Mutations in a nanobody directed at nitrate reductase

The surface covered by the binder, on nitrate reductase from Hyphomicrobiales incertae sedis, consisted of strands bearing isoleucine, leucine and methionine among polar residues, bordered by loops with several charged side chains.

Target sequence: MGLFSLGRRREPRNAELSRRIAAEVRTLLELAEEDAVSISQIDCGDAACAGGAETIILVMRKGQRTKAAKIPKAMHLVEDGDIEAGLKVLR

Starting nanobody: QVQLVESGGGLVQAGGSLRLSCAASGSTISDALVGWYRQAPGKQRELVAAINSRNGTDYADSVKGRFTLSRDNAKNTVYLQMNSLKPEDTAVYYCNVIGDEQYWGQGTQVTVSS

Structure prediction before any mutation:
């Protein structure tokens, strides 16, 4: 294979999805620039978890205890309504 | 009243091992999502490893292959076995339990010297 490869690099799907979810969380909670959001996915192994996984949202506000919420869905299935439902424990 | 007690932190040389414990009292963790998080000075708290009620586990990329999470429901405890420790693993490690309600432990310091 001697042809030059254009080599398009694609971000991992979960990284792109986590950025989308984090941006929505920042908007809905009106987080300050110094506040942090982390989005993670963990295998569920239960058919009740859509897509076989759960999504964990971590919110760190300066000077406050870190808060976490879980959504019983894989990241690619998380919708804005799911994020809004989780906001109660994150506010 | 639910309490989470982390233990097992300390000072260890690079390449060494530690086992962290998160013991819950006042509520069972068998139906809960349990996570280990860490925070180094000046950095965001990050998820290290988590285990759900069905023993499904997930790990941060930086610790895969080195850290192992397990649950002992009879002791109401979750363990994080940390092998091949590196200086960049230095942080306060926190246990988080999400069941009907959410709880955090007080944190245990892990320091890895070179």
């Amino acid at each position: 294979m001697g042809l030059f490869s254009l080599g398009r690099r694609r971000e991992p799907r979960n990284a792109e999805l986590s950025r989308r979810i984090a941006a929505e969380v920042r908007t809905l909670l009106e987080l300050a620039e110094e506040d942090a959001v982390s989005i993670s996915q963990i295998d569920c192994g239960d058919a009740a978890c859509a897509g076989g996984a759960e999504t964990i949202i971590l919110v760190m506000r300066k000077g406050q205890r870190t808060k976490a919420a879980k959504i019983p869905k894989a990241m690619h299935l998380v919708e804005d309504g799911d994020i809004e439902a989780g906001l109660k424990v994150l506010r | 009243q639910v309490q989470l007690v982390e233990s097992g932190g300390g000072l260890v040389q690079a390449g060494g091992s530690l086992r962290l414990s998160c013991a819950a009292s006042g509520s069972t963790i068998s139906d809960a999502l349990v996570g280990w998080y860490r925070q180094a000075p000046g950095k965001q708290r990050e998820l290290v490893a988590a285990i759900n009620s069905r023993n499904g586990t997930d790990y941060a990329d930086s610790v895969k292959g080195r850290f192992t999470l397990s649950r002992d429901n009879a002791k109401n405890t979750v363990y994080l076995q940390m092998n091949s420790l590196k200086p960049e693993d230095t942080a306060v490690y926190y246990c988080n339990v999400i069941g009907d309600e959410q709880y955090w432990g007080q944190g245990t310091q892990v320091t890895v010297s070179s």

All structures and changes in binding were predicted by computation, and none was measured. Residues are numbered sequentially along each chain, not by an antibody scheme. Each mutant was made from the best design so far, the template, and compared with it. Mutated residues belong to the binder, and the residues they touch to the target.

1. Alanine 32 in CDR1 was changed to aspartate. Its contacts were unknown, since the starting design could not be placed reliably on the target. The mutation was predicted to be tolerated, without benefit. Placement remained uncertain, and the template was kept.

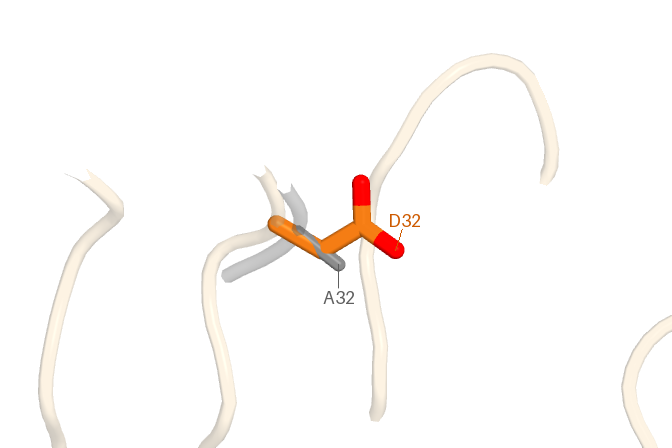
Alanine 32 to aspartate, with the old side chain gray and the new orange; target residues, elsewhere blue, are too distant to appear. Only one of the repeated predictions is pictured each time, with dashes for its possible hydrogen bonds; only those that persist from model to model count as bonds in the text.

2. Isoleucine 98 in CDR3, its partners likewise unknown, was changed to glutamate. This mutant underperformed in silico and was dropped. With neither design reliably placed, contacts could not explain why.

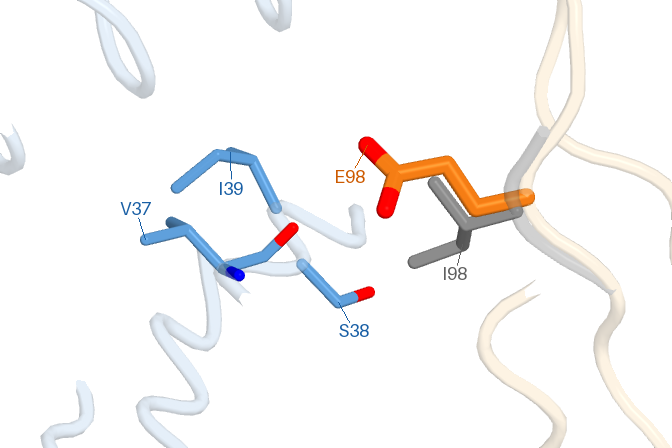
Isoleucine 98 to glutamate, with the old binder superposed on the new pose beside target Val37, Ser38 and Ile39.

3. Leucine 33 to isoleucine in CDR1 was paired with aspartate 58 to isoleucine in CDR2. Neither original residue had assignable contacts. The pair was predicted to improve binding greatly and entered the template. In the now well-defined complex, Ile33 lay against target Glu54, Ile56 and Lys70, and Ile58 against target Ile42. Nonpolar side chains probably suited these exposed isoleucines, though neither mutation was tested alone.

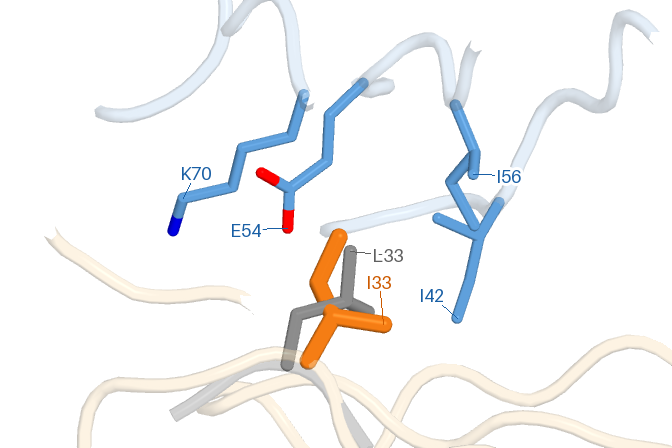
Leucine 33 to isoleucine, with target Ile42, Glu54, Ile56 and Lys70.

4. The mutations were alanine 32 to aspartate, asparagine 52 to serine, asparagine 55 to glycine and glutamine 102 to valine. Ala32 and Asn55 had lacked stable contacts. Asn52 had touched Ile42 and hydrogen-bonded to Glu54 and the Asp43 backbone, while Gln102 had touched Lys67, Ala68 and Val89, bonding to the backbone of the latter two. Predicted affinity was higher, and the mutant became the template. Ser52 retained only Ile42, and Val102 met Thr66. In the binder's framework, Gln44 gained hydrogen bonds to the backbone of target Glu33 and Asp35, and Arg45 reached target Met60. Binder Ile33 lost Glu54 and Lys70, and binder Arg54 lost Cys44. The framework gains may have outweighed the losses, but no single mutation could be credited.

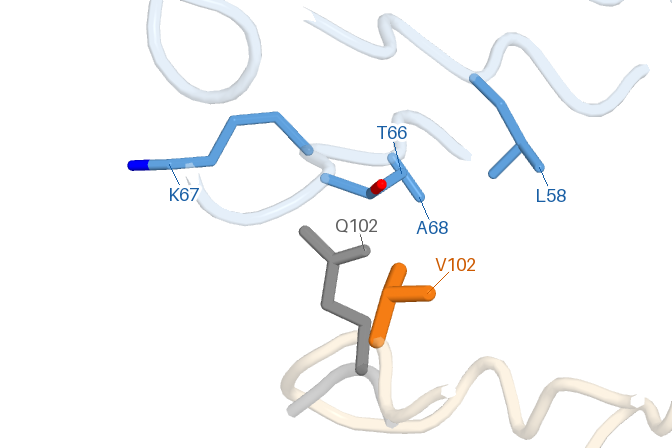
Glutamine 102 to valine, with the old binder superposed on the new pose beside target Leu58, Thr66, Lys67 and Ala68.

5. This mutant combined isoleucine 33 to phenylalanine, serine 52 to lysine, glycine 56 to threonine and isoleucine 98 to phenylalanine. Ile33 had contacted Ile56, Ser52 had contacted Ile42, and Gly56 had grazed Ile42 and Asp43. Ile98 had rested on Leu58, its backbone hydrogen-bonded to Lys70. The set was predicted to be severely damaging and was discarded. The binder shifted, placing Phe33 on Ile42 and Phe98 on Ile56, Ala68 and Lys70. Binder Lys52 and Asp32 formed salt bridges with Glu54 and Lys70, respectively, but binder Gln44 exchanged its partners for Ser18 and Val37. Added bulk plausibly displaced the binder from a better fit.

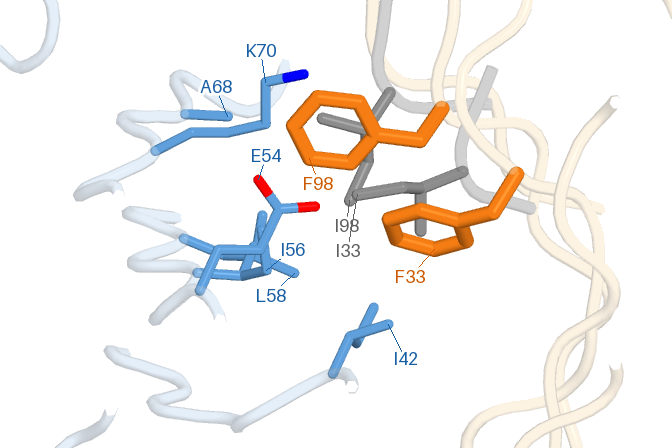
Isoleucines 33 and 98 to phenylalanine, with target Ile42, Ile56, Leu58 and Lys70.

6. Isoleucine 33 to threonine, serine 52 to aspartate, arginine 54 to tyrosine and isoleucine 98 to histidine replaced side chains lying against Ile56, Ile42, Gly45 and Leu58, respectively. Predicted affinity was much lower, and the template stood. The mutant had no dependable placement, perhaps because more polar groups faced the hydrophobic strands.

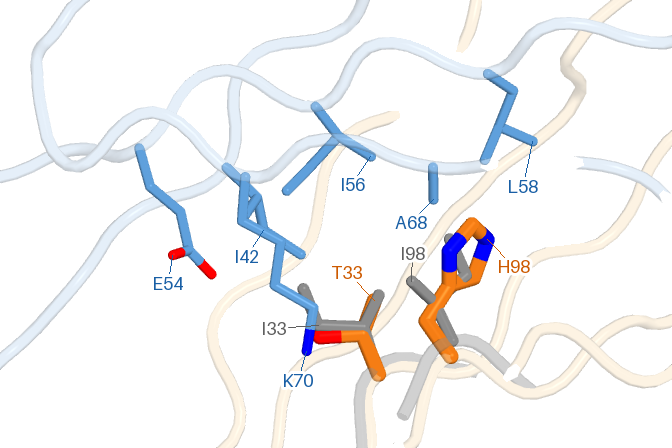
Isoleucine 98 to histidine and isoleucine 33 to threonine, overlaid on the template's pose near target Ile42, Ile56 and Leu58.

7. Isoleucine 51 to leucine was combined with glycine 56 to valine, glycine 99 to glutamate and valine 102 to leucine. Ile51 and Gly56 had brushed Ile42, Gly99 had brushed Lys70, and Val102 had rested on Thr66. These mutations were predicted to impair binding sharply and were not kept. No reliable complex emerged to show which was responsible.

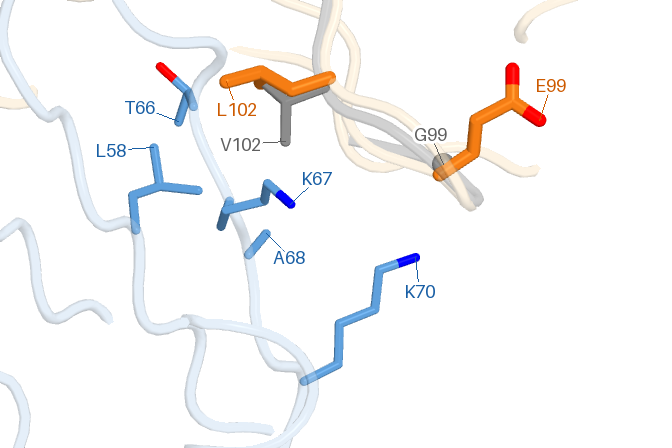
Valine 102 to leucine and glycine 99 to glutamate, overlaid on the template's pose near target Thr66, Ala68 and Lys70.

8. Glycine 99, in marginal contact with Lys70, was changed to aspartate. Predicted affinity was essentially unchanged, as was the template. Binder Ile58 gained contact with Gln41, but Asp99 only skimmed Lys70, apparently drawing little benefit from the opposite charge.

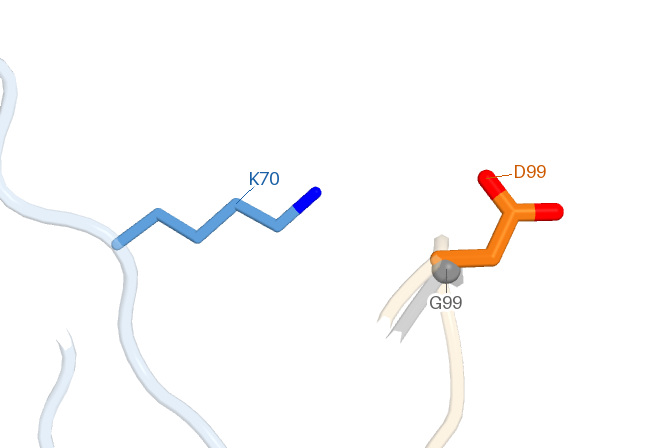
Glycine 99 to aspartate, with target Lys70.

9. Isoleucine 51 to leucine and isoleucine 98 to phenylalanine altered a residue grazing Ile42 and one engaging Leu58 and Lys70. The mutant underperformed markedly in silico and was set aside. Leu51 still grazed Ile42, whereas Phe98 spread over Ile56, Ala68, Ala69 and Lys70, losing its backbone hydrogen bond and leaving target Leu58, which binder Trp104 now touched. Those losses made Phe98 the likelier cause.

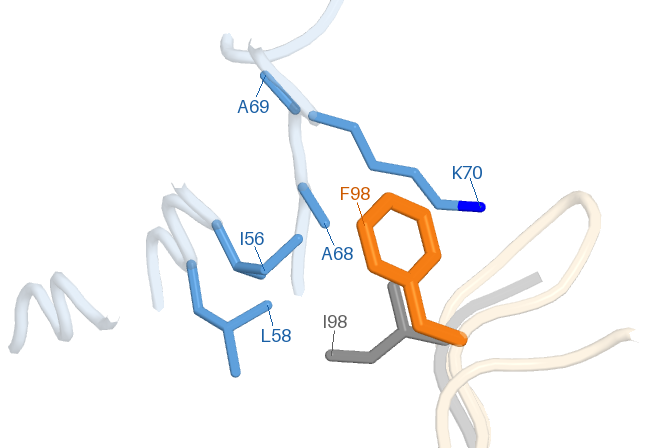
Isoleucine 98 to phenylalanine, with target Ile56, Leu58, Ala68, Ala69 and Lys70.

10. Isoleucine 33, which lay on Ile56, and isoleucine 58, which lightly touched Gln41 and Ile42, were both changed to leucine. The exchange was predicted to weaken binding and was rejected. Leu33 touched Ile42 and Ile56, and the binder's Leu58 met Ser40. Since size and hydrophobicity were conserved, branching probably mattered at one or both positions.

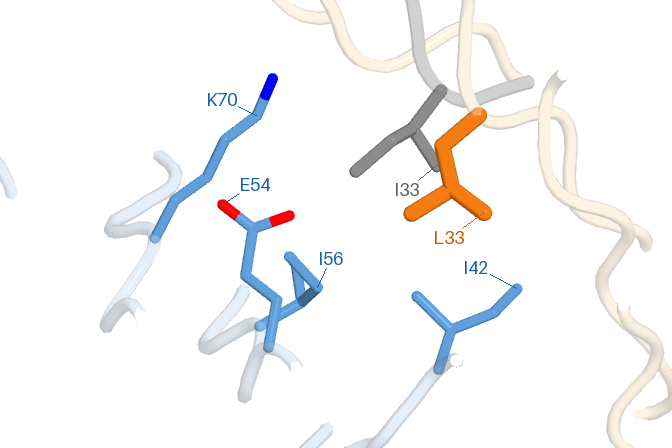
Isoleucine 33 to leucine, with target Ile42, Glu54, Ile56 and Lys70.

11. Serine 52 to tryptophan, glycine 56 to methionine, isoleucine 98 to tyrosine and valine 102 to threonine were introduced together. Between them, the old residues had touched Ile42, Asp43, Leu58, Lys70 and Thr66. Predicted affinity was far lower, so the template remained. The mutant could not be positioned with confidence, possibly because of crowding.

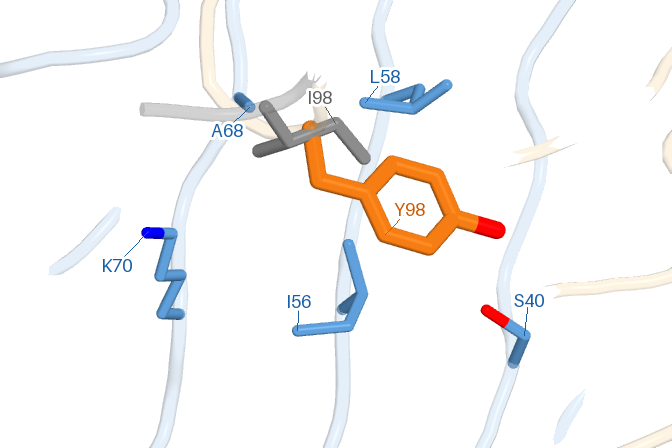
Isoleucine 98 to tyrosine, overlaid on the template's pose near target Ser40, Ile56, Leu58 and Lys70.

12. Isoleucine 98 to tyrosine was made alone, replacing the residue that engaged Leu58 and Lys70. It was predicted to be highly damaging and was not retained. This single mutation abolished reliable placement, suggesting that the site accommodated a branched aliphatic side chain much better than a large ring.

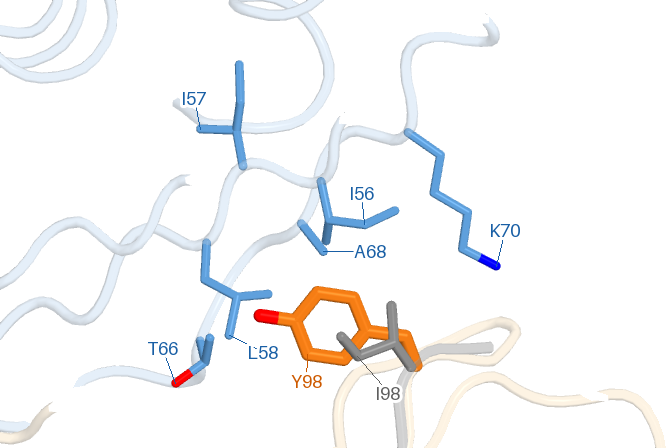
Isoleucine 98 to tyrosine, overlaid on the template's pose near target Ile56, Leu58, Thr66 and Lys70.

13. Glutamate 101 to glutamine accompanied valine 102 to leucine. Glu101 had formed a salt bridge with Arg65, and Val102 had contacted Thr66. The pair was predicted to weaken binding greatly and was dropped. No trustworthy complex remained. The lost charge, the longer side chain at 102, or both may have been responsible.

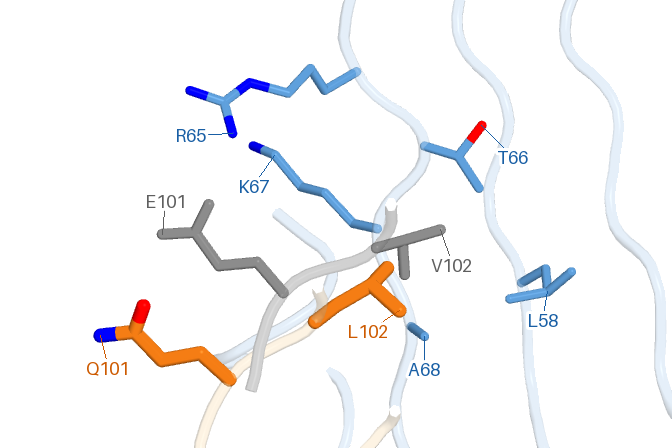
Glutamate 101 to glutamine and valine 102 to leucine, with target Arg65, Thr66 and Lys67.

14. Aspartate 32, which had no lasting contact, was changed to asparagine. The mutation was predicted to be neutral, and the template kept aspartate. Asn32 also lacked a partner, consistent with a position outside the interface.

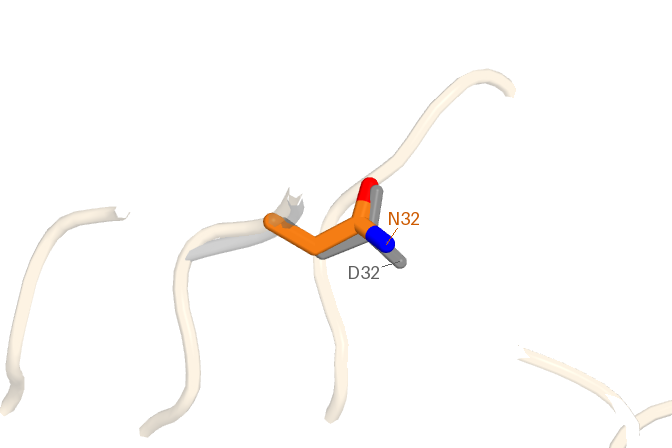
Aspartate 32 to asparagine, with no target residue near enough to draw.

15. Glycine 56 to serine was paired with isoleucine 98 to phenylalanine. Gly56 had skimmed Ile42 and Asp43, and Ile98 had held Leu58 and Lys70. In silico the mutant underperformed by a wide margin, and it was discarded. The binder moved, with Ser56 against Asp43 and Phe98 against Ile56, Leu58 and Ala68. Here Leu58 contact survived, but the backbone bond to Lys70 was missing, as in every Phe98 mutant, suggesting that this bond mattered.

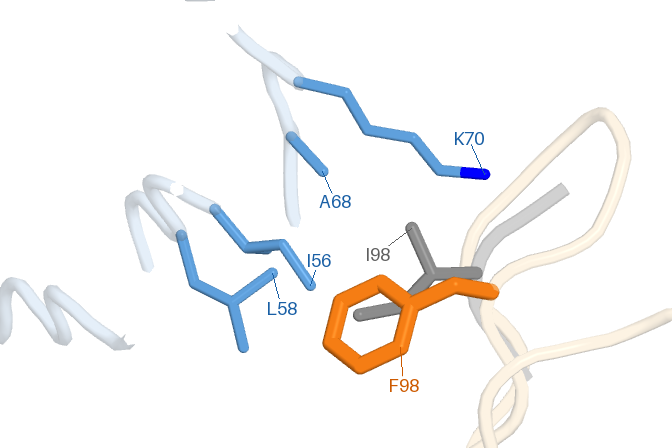
Isoleucine 98 to phenylalanine, with target Ile56, Leu58, Ala68 and Lys70.

16. Glycine 56, in slight contact with Ile42 and Asp43, was changed to tyrosine. The mutation was predicted to strengthen binding and was adopted. Tyr56 lay along Asp43, Cys44 and Gly45, and binder Ile58 settled against Gln41. The ring probably covered surface that glycine could not reach. Earlier replacements here had all accompanied other mutations, so their own effects were unknown.

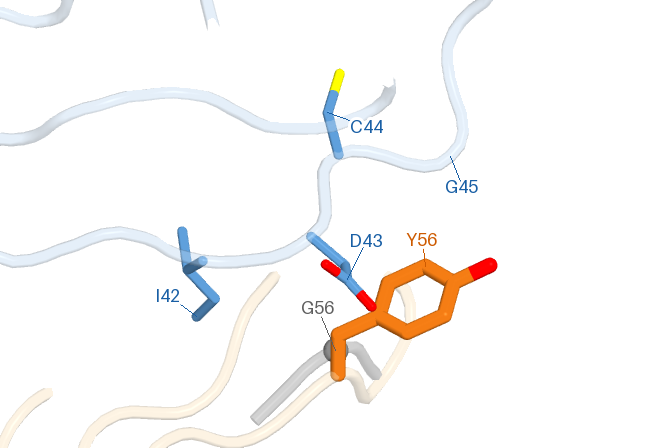
Glycine 56 to tyrosine, with target Ile42, Asp43, Cys44 and Gly45.

Mutant 16 was the best design overall, carrying the mutations of mutants 3 and 4 together with Tyr56. It far outperformed the starting nanobody in silico, and its interface was modelled with confidence.

Final sequence: QVQLVESGGGLVQAGGSLRLSCAASGSTISDDIVGWYRQAPGKQRELVAAISSRGYTIYADSVKGRFTLSRDNAKNTVYLQMNSLKPEDTAVYYCNVIGDEVYWGQGTQVTVSS

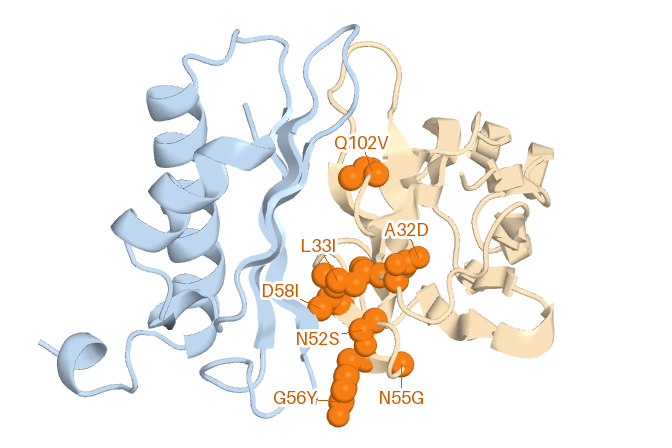
The final complex, with the target pale blue, the binder pale orange and side chains differing from the start as orange spheres.

The predictions favored aliphatic cover for the target's strands: isoleucine at binder positions 33, 58 and 98, facing target Ile56, Ile42 and Leu58, respectively, with the backbone of 98 bonded to Lys70. They also favored tyrosine at binder position 56, along target Asp43 to Gly45. The preferred interface further placed binder Ser52 on Ile42, Glu101 opposite Arg65 and Val102 on Thr66, although these contributions were not isolated. The binder's framework took part as well, with Tyr37 on Leu58, Gln44 bonded to the Glu33 and Asp35 backbone, and Arg45 and Trp104 on Met60.

The predictions argued most clearly against aromatic rings at binder position 98. They also disfavored leucine at 33 and 58 together, and a neutral residue at 101 combined with leucine at 102. Negative charge at 32 or 99 made little difference to predicted binding.